# Recognition of holo-[acyl-carrier-protein] synthase by a minibinder

A surface that mixes oily side chains with positive charges poses a chemical problem: a binder must cover the nonpolar groups while leaving the charges paired or in water. This site on holo-[acyl-carrier-protein] synthase, from unclassified Gammaproteobacteria, is such a surface, with leucines and aromatic rings lying among lysines and arginines.

Target sequence: MVIKGVGIDLVENKRIKRLYDTYGLKFASKILGTAELNEFNKSNDKIGYLSKRFASKEALSKAIGIGLYREGLSPKLIEITHNDNGKPYFKENAILKNVMKKYLVNSFSLSISDTSDYSTAVVISE

Starting minibinder, 72 residues: SDEVDPDSESYQLLREFLSLVLPDRFYRYAFEGDRDALSDSEREQLEGFLDSFNDEDSRFYLDEDGNLRQSQ

Folding the sequences together gives this model.
Amino acid sequence: MVIKGVGIDLVENKRIKRLYDTYGLKFASKILGTAELNEFNKSNDKIGYLSKRFASKEALSKAIGIGLYREGLSPKLIEITHNDNGKPYFKENAILKNVMKKYLVNSFSLSISDTSDYSTAVVISE
Amino acid sequence: SDEVDPDSESYQLLREFLSLVLPDRFYRYAFEGDRDALSDSEREQLEGFLDSFNDEDSRFYLDEDGNLRQSQ
């Protein structure tokens, strides 16, 4: 019932594109976990996929109140998946569950939106 | 001499990568001389990040004083 935090992030897609065009999977693998990389490889919109996932994981770290690369919160270790209706959510693996316990977070809500130029995500921690 | 070339495309792309993907404290350490911005374990994370970009034509690393260097 009690909101612990709110995180928002906005990503300019062309910055992701420049890095992906140069570094390819070296860049993508810093953002995406194994299951996400499999989806990414099949995606028709690789830049949009990367941008939205990165914005979502940044928003998560902000909603918890600790920066990425602390407490095991590297982007590739935070995986996002979808339910049957296409709603995105964070997969609660052991790493995320440990952080949730330490920071007294019971759940996350995730919403993602984008245009051709920008990707954004909002995360509410409870 | 393993001085970085700040005008090179590889250096500029590294700066953009670090500024986008890593929290600001990593950028301050690598590019602004803020040696207290990172813990020892975070310095090791930065070194691992640099290794993931390196290839046979360009290698970025941190010297013993924490300065960003580039070698072939």

All structures are computed, and each effect comes from comparing predicted interfaces rather than from measurement. Each trial edits the current lead, which at first is the starting minibinder.

## Trial 1: D51→E and N54→D

With D51→E in helix 3 and N54→D in the following loop, predicted affinity holds steady. Position 51 has no stable partner in either form. D54 gains a backbone hydrogen bond to target K26, which N54 only grazes, but binder R25 loses its bond to target L68. Gains and losses may cancel, and neither edit is kept.

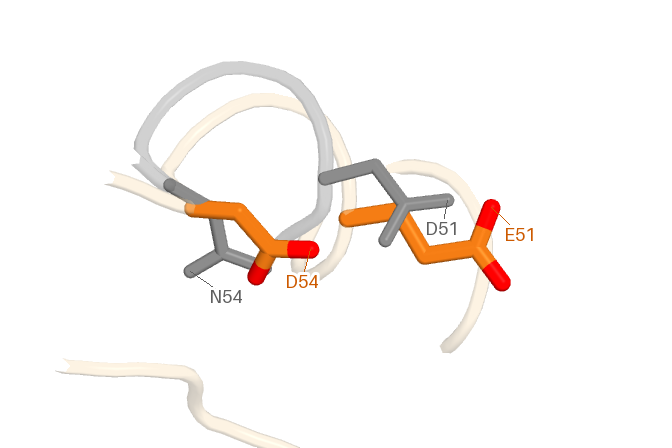
Binder edits D51→E and N54→D, with old side chains gray and new ones orange; target residues, blue in other close-ups, are too distant to appear. Only one of the repeated predictions is pictured each time, with dashes for its possible hydrogen bonds; the text counts only contacts that most of the models share.

## Trial 2: L22→G

The loop edit L22→G lowers predicted affinity and is dropped. Leucine rests against target Y69, whereas the glycine variant cannot be placed reliably. Lost packing or a looser loop could be responsible.

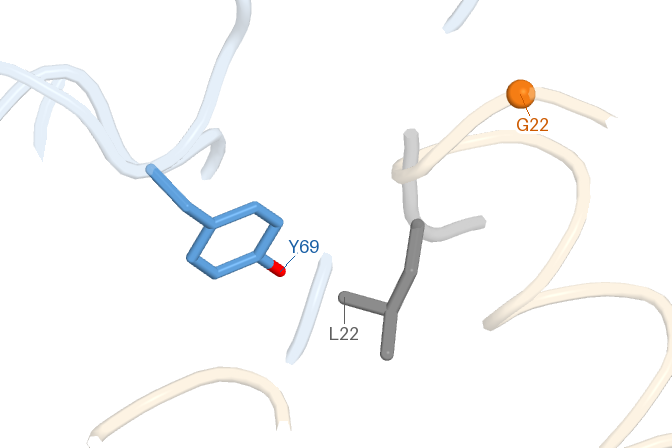
L22→G near target Y69, with the variant laid onto the earlier pose.

## Trial 3: R25→Q

R25→Q, in helix 2, leaves predicted affinity about the same. Arginine hydrogen-bonds to the backbone of target L68 but sits near the like charge of target R70. Glutamine only brushes R70, so relief from repulsion may offset the lost bond. The current lead stands.

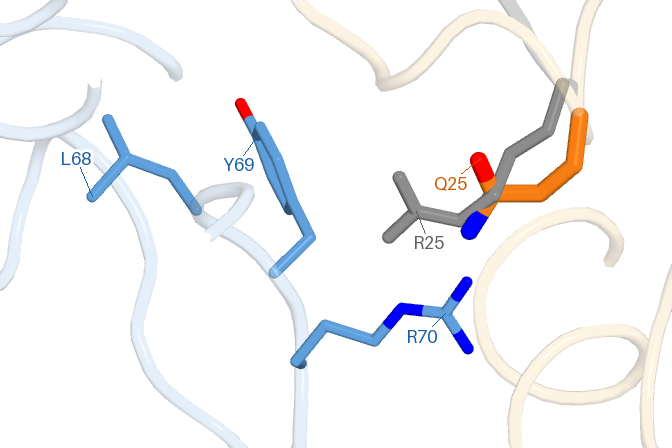
R25→Q beside target L68, Y69 and R70.

## Trial 4: S19→D

After S19→D in helix 1, predicted affinity is essentially unchanged. A hydrogen bond to target R15 becomes a salt bridge, whose attraction may only repay the cost of taking water from the charges. Serine stays.

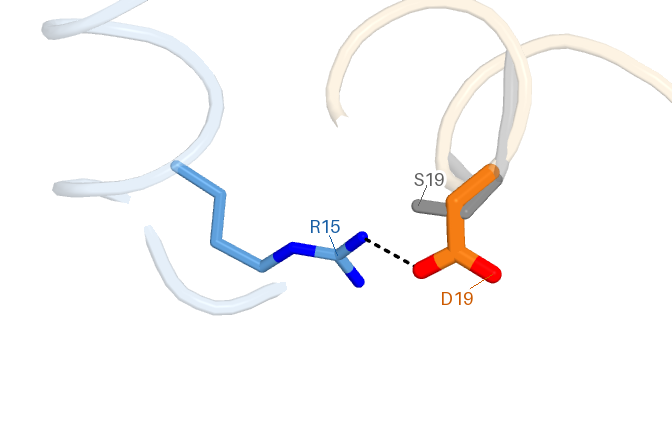
S19→D beside target R15.

## Trial 5: L22→D and S52→H

When L22→D in the loop accompanies S52→H in helix 3, predicted affinity falls. In the current lead, L22 lies against target Y69 and S52 hydrogen-bonds to target K30; the variant's placement is uncertain. Losing leucine would fit trial 2, but histidine could also contribute. Both edits are discarded.

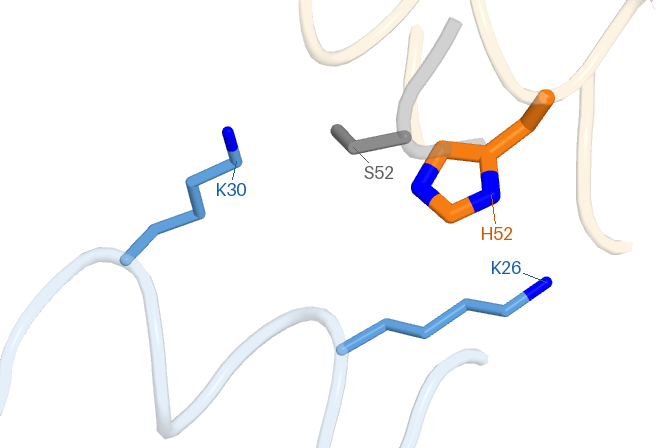
S52→H near target K26 and K30, with the variant laid onto the earlier pose.

## Trial 6: S19→T

S19→T makes no clear difference to predicted affinity and is not kept. Threonine retains a hydroxyl and the hydrogen bond to target R15. Nearby, binder E16 loses its salt bridge to target R18 without evident cost.

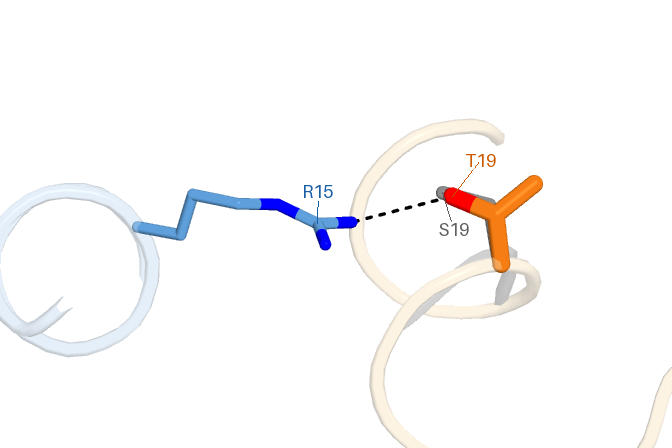
S19→T beside target R15.

## Trial 7: L13→D

With L13→D in helix 1, predicted affinity stays level. Leucine packs against target T22 and Y23. Aspartate still touches Y23, hydrogen-bonds to it and forms a salt bridge with target R18. Polar contacts apparently compensate for nonpolar ones, and the current lead keeps leucine.

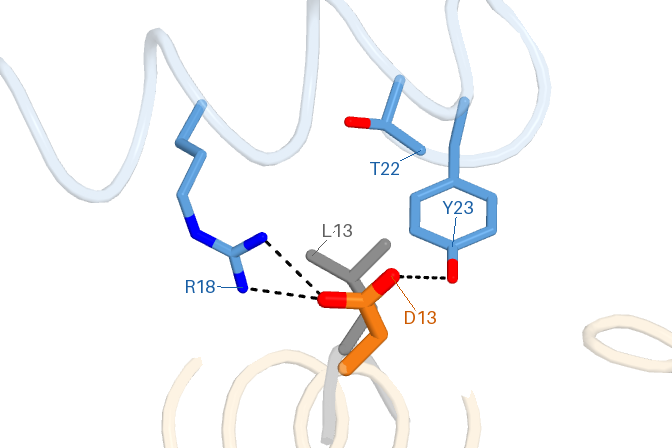
L13→D among target R18, T22 and Y23.

## Trial 8: D2→R

D2→R reverses a charge near the binder's amino terminus, and predicted affinity hardly moves. Neither residue engages the target consistently, which probably explains the indifference. The edit is set aside.

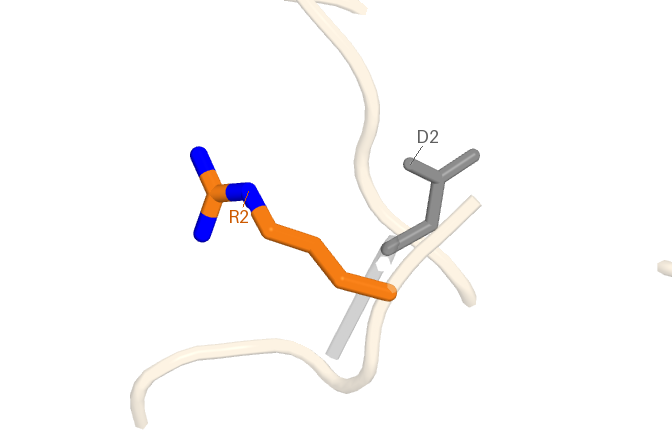
D2→R, with no target residue close enough to be drawn.

## Trial 9: S19→N

S19→N leaves predicted affinity, and the current lead, unchanged. Asparagine hydrogen-bonds to target R15 as serine does. Serine, aspartate, threonine and asparagine thus appear interchangeable here in the starting design.

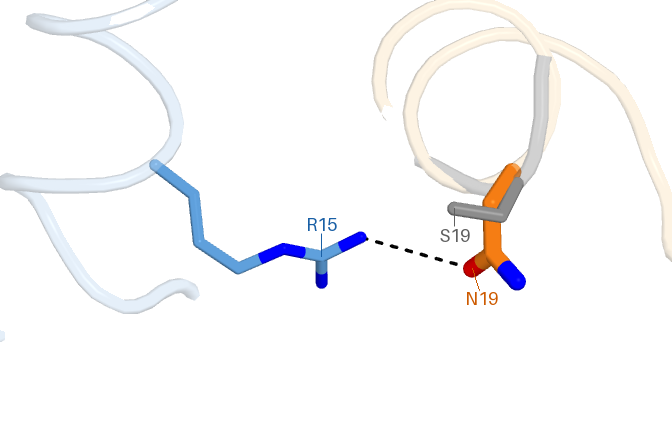
S19→N beside target R15.

## Trial 10: L14→F and L20→Y

Together, L14→F and L20→Y in helix 1 give about the same predicted affinity. L14 scarcely reaches target Y23, while L20 nestles among target R15, I16, L19 and F27. The variant has no dependable pose, so whether the larger rings fit remains open. Neither is adopted.

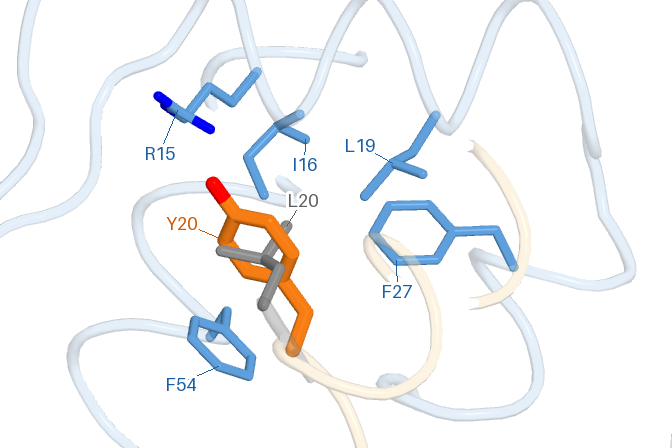
L20→Y among target R15, I16, L19, F27 and F54.

## Trial 11: F53→W

With F53→W in helix 3, predicted affinity rises sharply, and the variant becomes the current lead. Phenylalanine lies against target Y23; tryptophan instead packs along target K30 and makes a backbone hydrogen bond to it. A broad indole ring is well suited to covering lysine's hydrocarbon stem.

The binder also shifts. Its E9 now meets target Y23 and forms a salt bridge with target K26, which binder L13 also reaches. Binder F17 leaves target L19 and Y23. The gain may therefore reflect the new seating as well as the ring's own contacts.

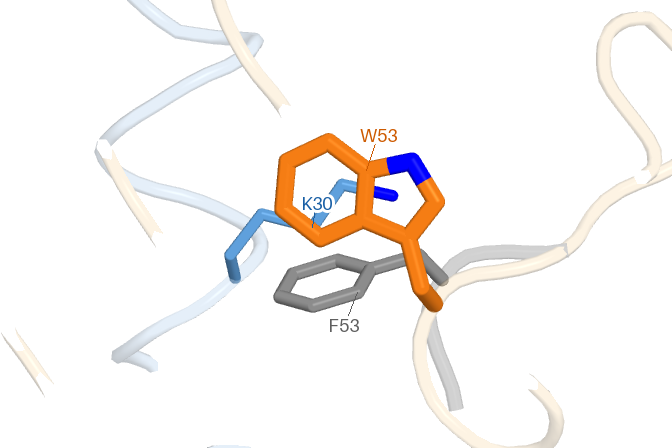
F53→W beside target K30, with the old binder laid onto the new pose.

## Trial 12: S52→D and R69→K

Pairing S52→D in helix 3 with R69→K in strand 2 leaves predicted affinity flat. In the shifted pose, S52 touches target Y69, hydrogen-bonds to target S74 and makes a backbone hydrogen bond to target K76. Aspartate preserves this arrangement and adds packing against S74. Binder position 69 finds no lasting partner either way. The pair is not kept.

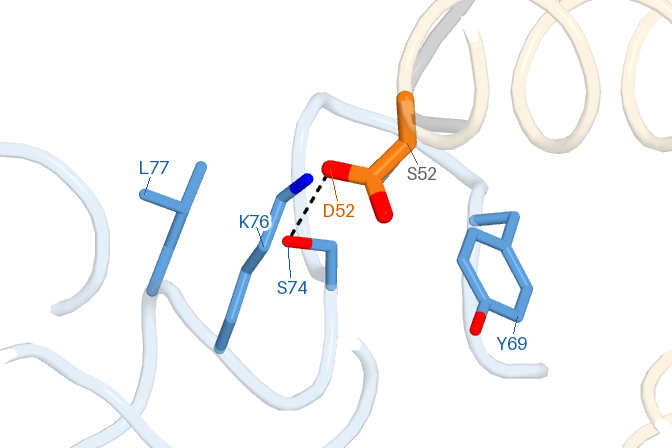
S52→D among target Y69, S74, K76 and L77.

## Trial 13: E9→D

After E9→D in helix 1, predicted affinity is much as before. The shorter acid loses the salt bridge to target K26 and most of its contact with target Y23, suggesting that these contacts are not the main source of the gain in trial 11. Glutamate remains.

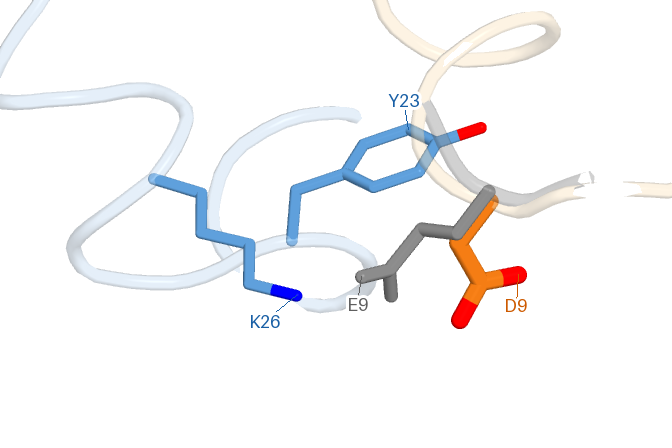
E9→D near target Y23 and K26.

## Trial 14: E16→D and S52→D

When E16→D in helix 1 accompanies S52→D in helix 3, predicted affinity rises, and both join W53 in the current lead. D16 gives up the salt bridge to target R18 but still packs against target L19 and Y23 and hydrogen-bonds to the latter. D52 again adds packing against target S74, and binder Q12 gains a backbone hydrogen bond to target Y23.

Since S52→D brings no gain in trial 12, the shorter acid at 16 may matter, perhaps by letting helix 1 settle. Neither edit is tested alone, however, and the benefit could require both.

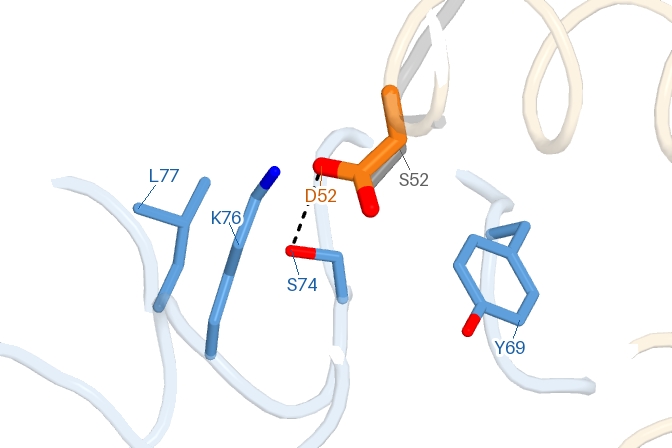
S52→D beside target Y69, S74, K76 and L77.

## Trial 15: L20→S

L20→S in helix 1 produces no appreciable change in predicted affinity. Leucine contacts target R15, I16, L19, F27 and F54, while serine merely skims the surface. Neighbours may compensate: binder F17 gains packing against target L19, binder V21 against target F27, and binder L22 against target Y69, although other contacts lapse. Leucine is retained.

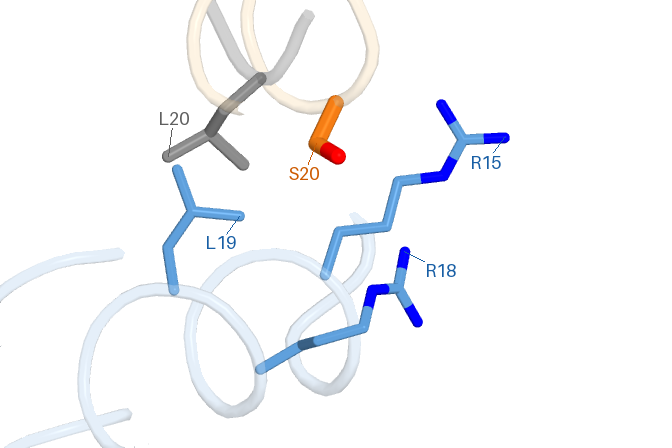
L20→S near target R15, R18 and L19, with the old binder laid onto the new pose.

## Trial 16: F17→K

With F17→K in helix 1, predicted affinity falls steeply. Phenylalanine fits against target F27, K30 and I31, whereas lysine keeps only the contact with K30. The likely penalty is lost nonpolar packing, compounded by placing one positive charge beside another. The edit is rejected.

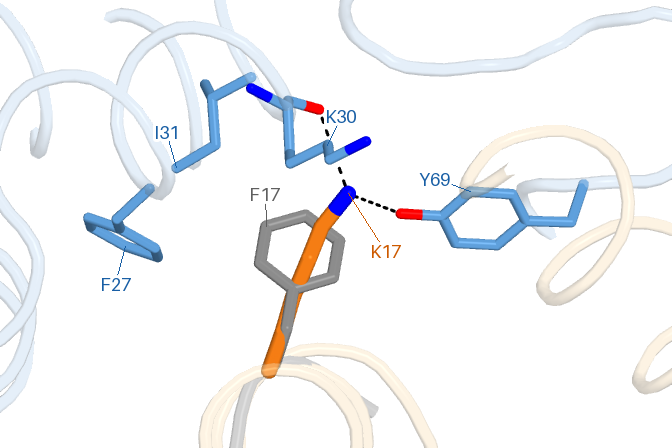
F17→K among target F27, K30, I31 and Y69.

## Trial 17: L13→Y and Q45→E

Combining L13→Y in helix 1 with Q45→E in helix 3 lowers predicted affinity, so neither is kept. Leucine packs against target Y23, K26 and F27; tyrosine trades packing on F27 for target K30 and hydrogen-bonds to the backbone of K26 and F27. Glutamate loses glutamine's hydrogen bond to target R70, keeps that to the backbone of target L68 and adds one to the backbone of target Y69.

Elsewhere, binder E44 gains a salt bridge with target R70, while binder E9 and Q12 lose hold of target Y23. The new polar contacts may not repay a disturbance of helix 1, but the two edits' effects cannot be separated.

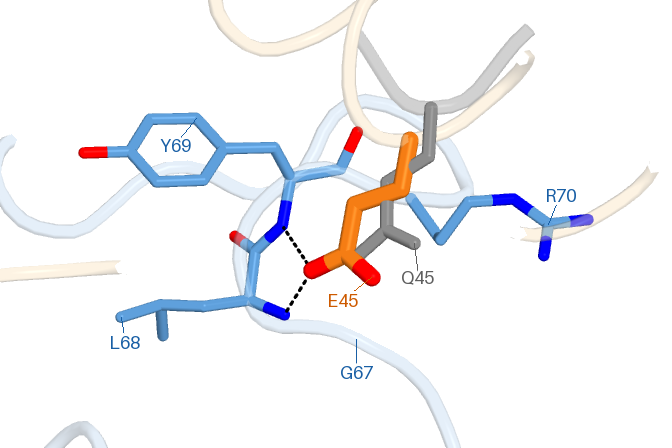
Q45→E beside target G67, L68, Y69 and R70.

## The final design: E16→D, S52→D and F53→W

The best design overall comes from trial 14 and has a predicted affinity far above that of the start, with a confidently modelled interface.

Final sequence: SDEVDPDSESYQLLRDFLSLVLPDRFYRYAFEGDRDALSDSEREQLEGFLDDWNDEDSRFYLDEDGNLRQSQ

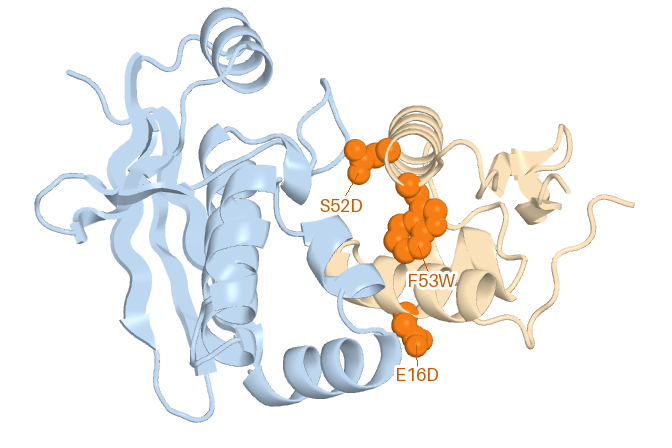
The final complex, with the target pale blue, the binder pale orange and the side chains changed by E16→D, S52→D and F53→W as orange spheres.

## What this target wants from a binder

The predictions favor aromatic side chains at two binder positions: phenylalanine at 17, against target F27, K30 and I31, and tryptophan at 53, along target K30. Binder L13, L20 and V21 extend the nonpolar face of helix 1, although 13 and 20 each tolerate a small polar replacement in the design where it is tried. From helix 3, F49 covers target Y69.

Around this core, the favored design is polar. Aspartates at 16 and 52, introduced together, hydrogen-bond to target Y23 and S74 respectively, and binder Q45 engages target L68 and R70. Binder positions 2, 9, 19 and 25 appear tolerant of the edits tried, and added salt bridges alone promise no gain.

The predictions argue most strongly against lysine at 17. They also disfavor tyrosine at 13 combined with glutamate at 45 and, in the starting design, glycine at 22 or aspartate there combined with histidine at 52.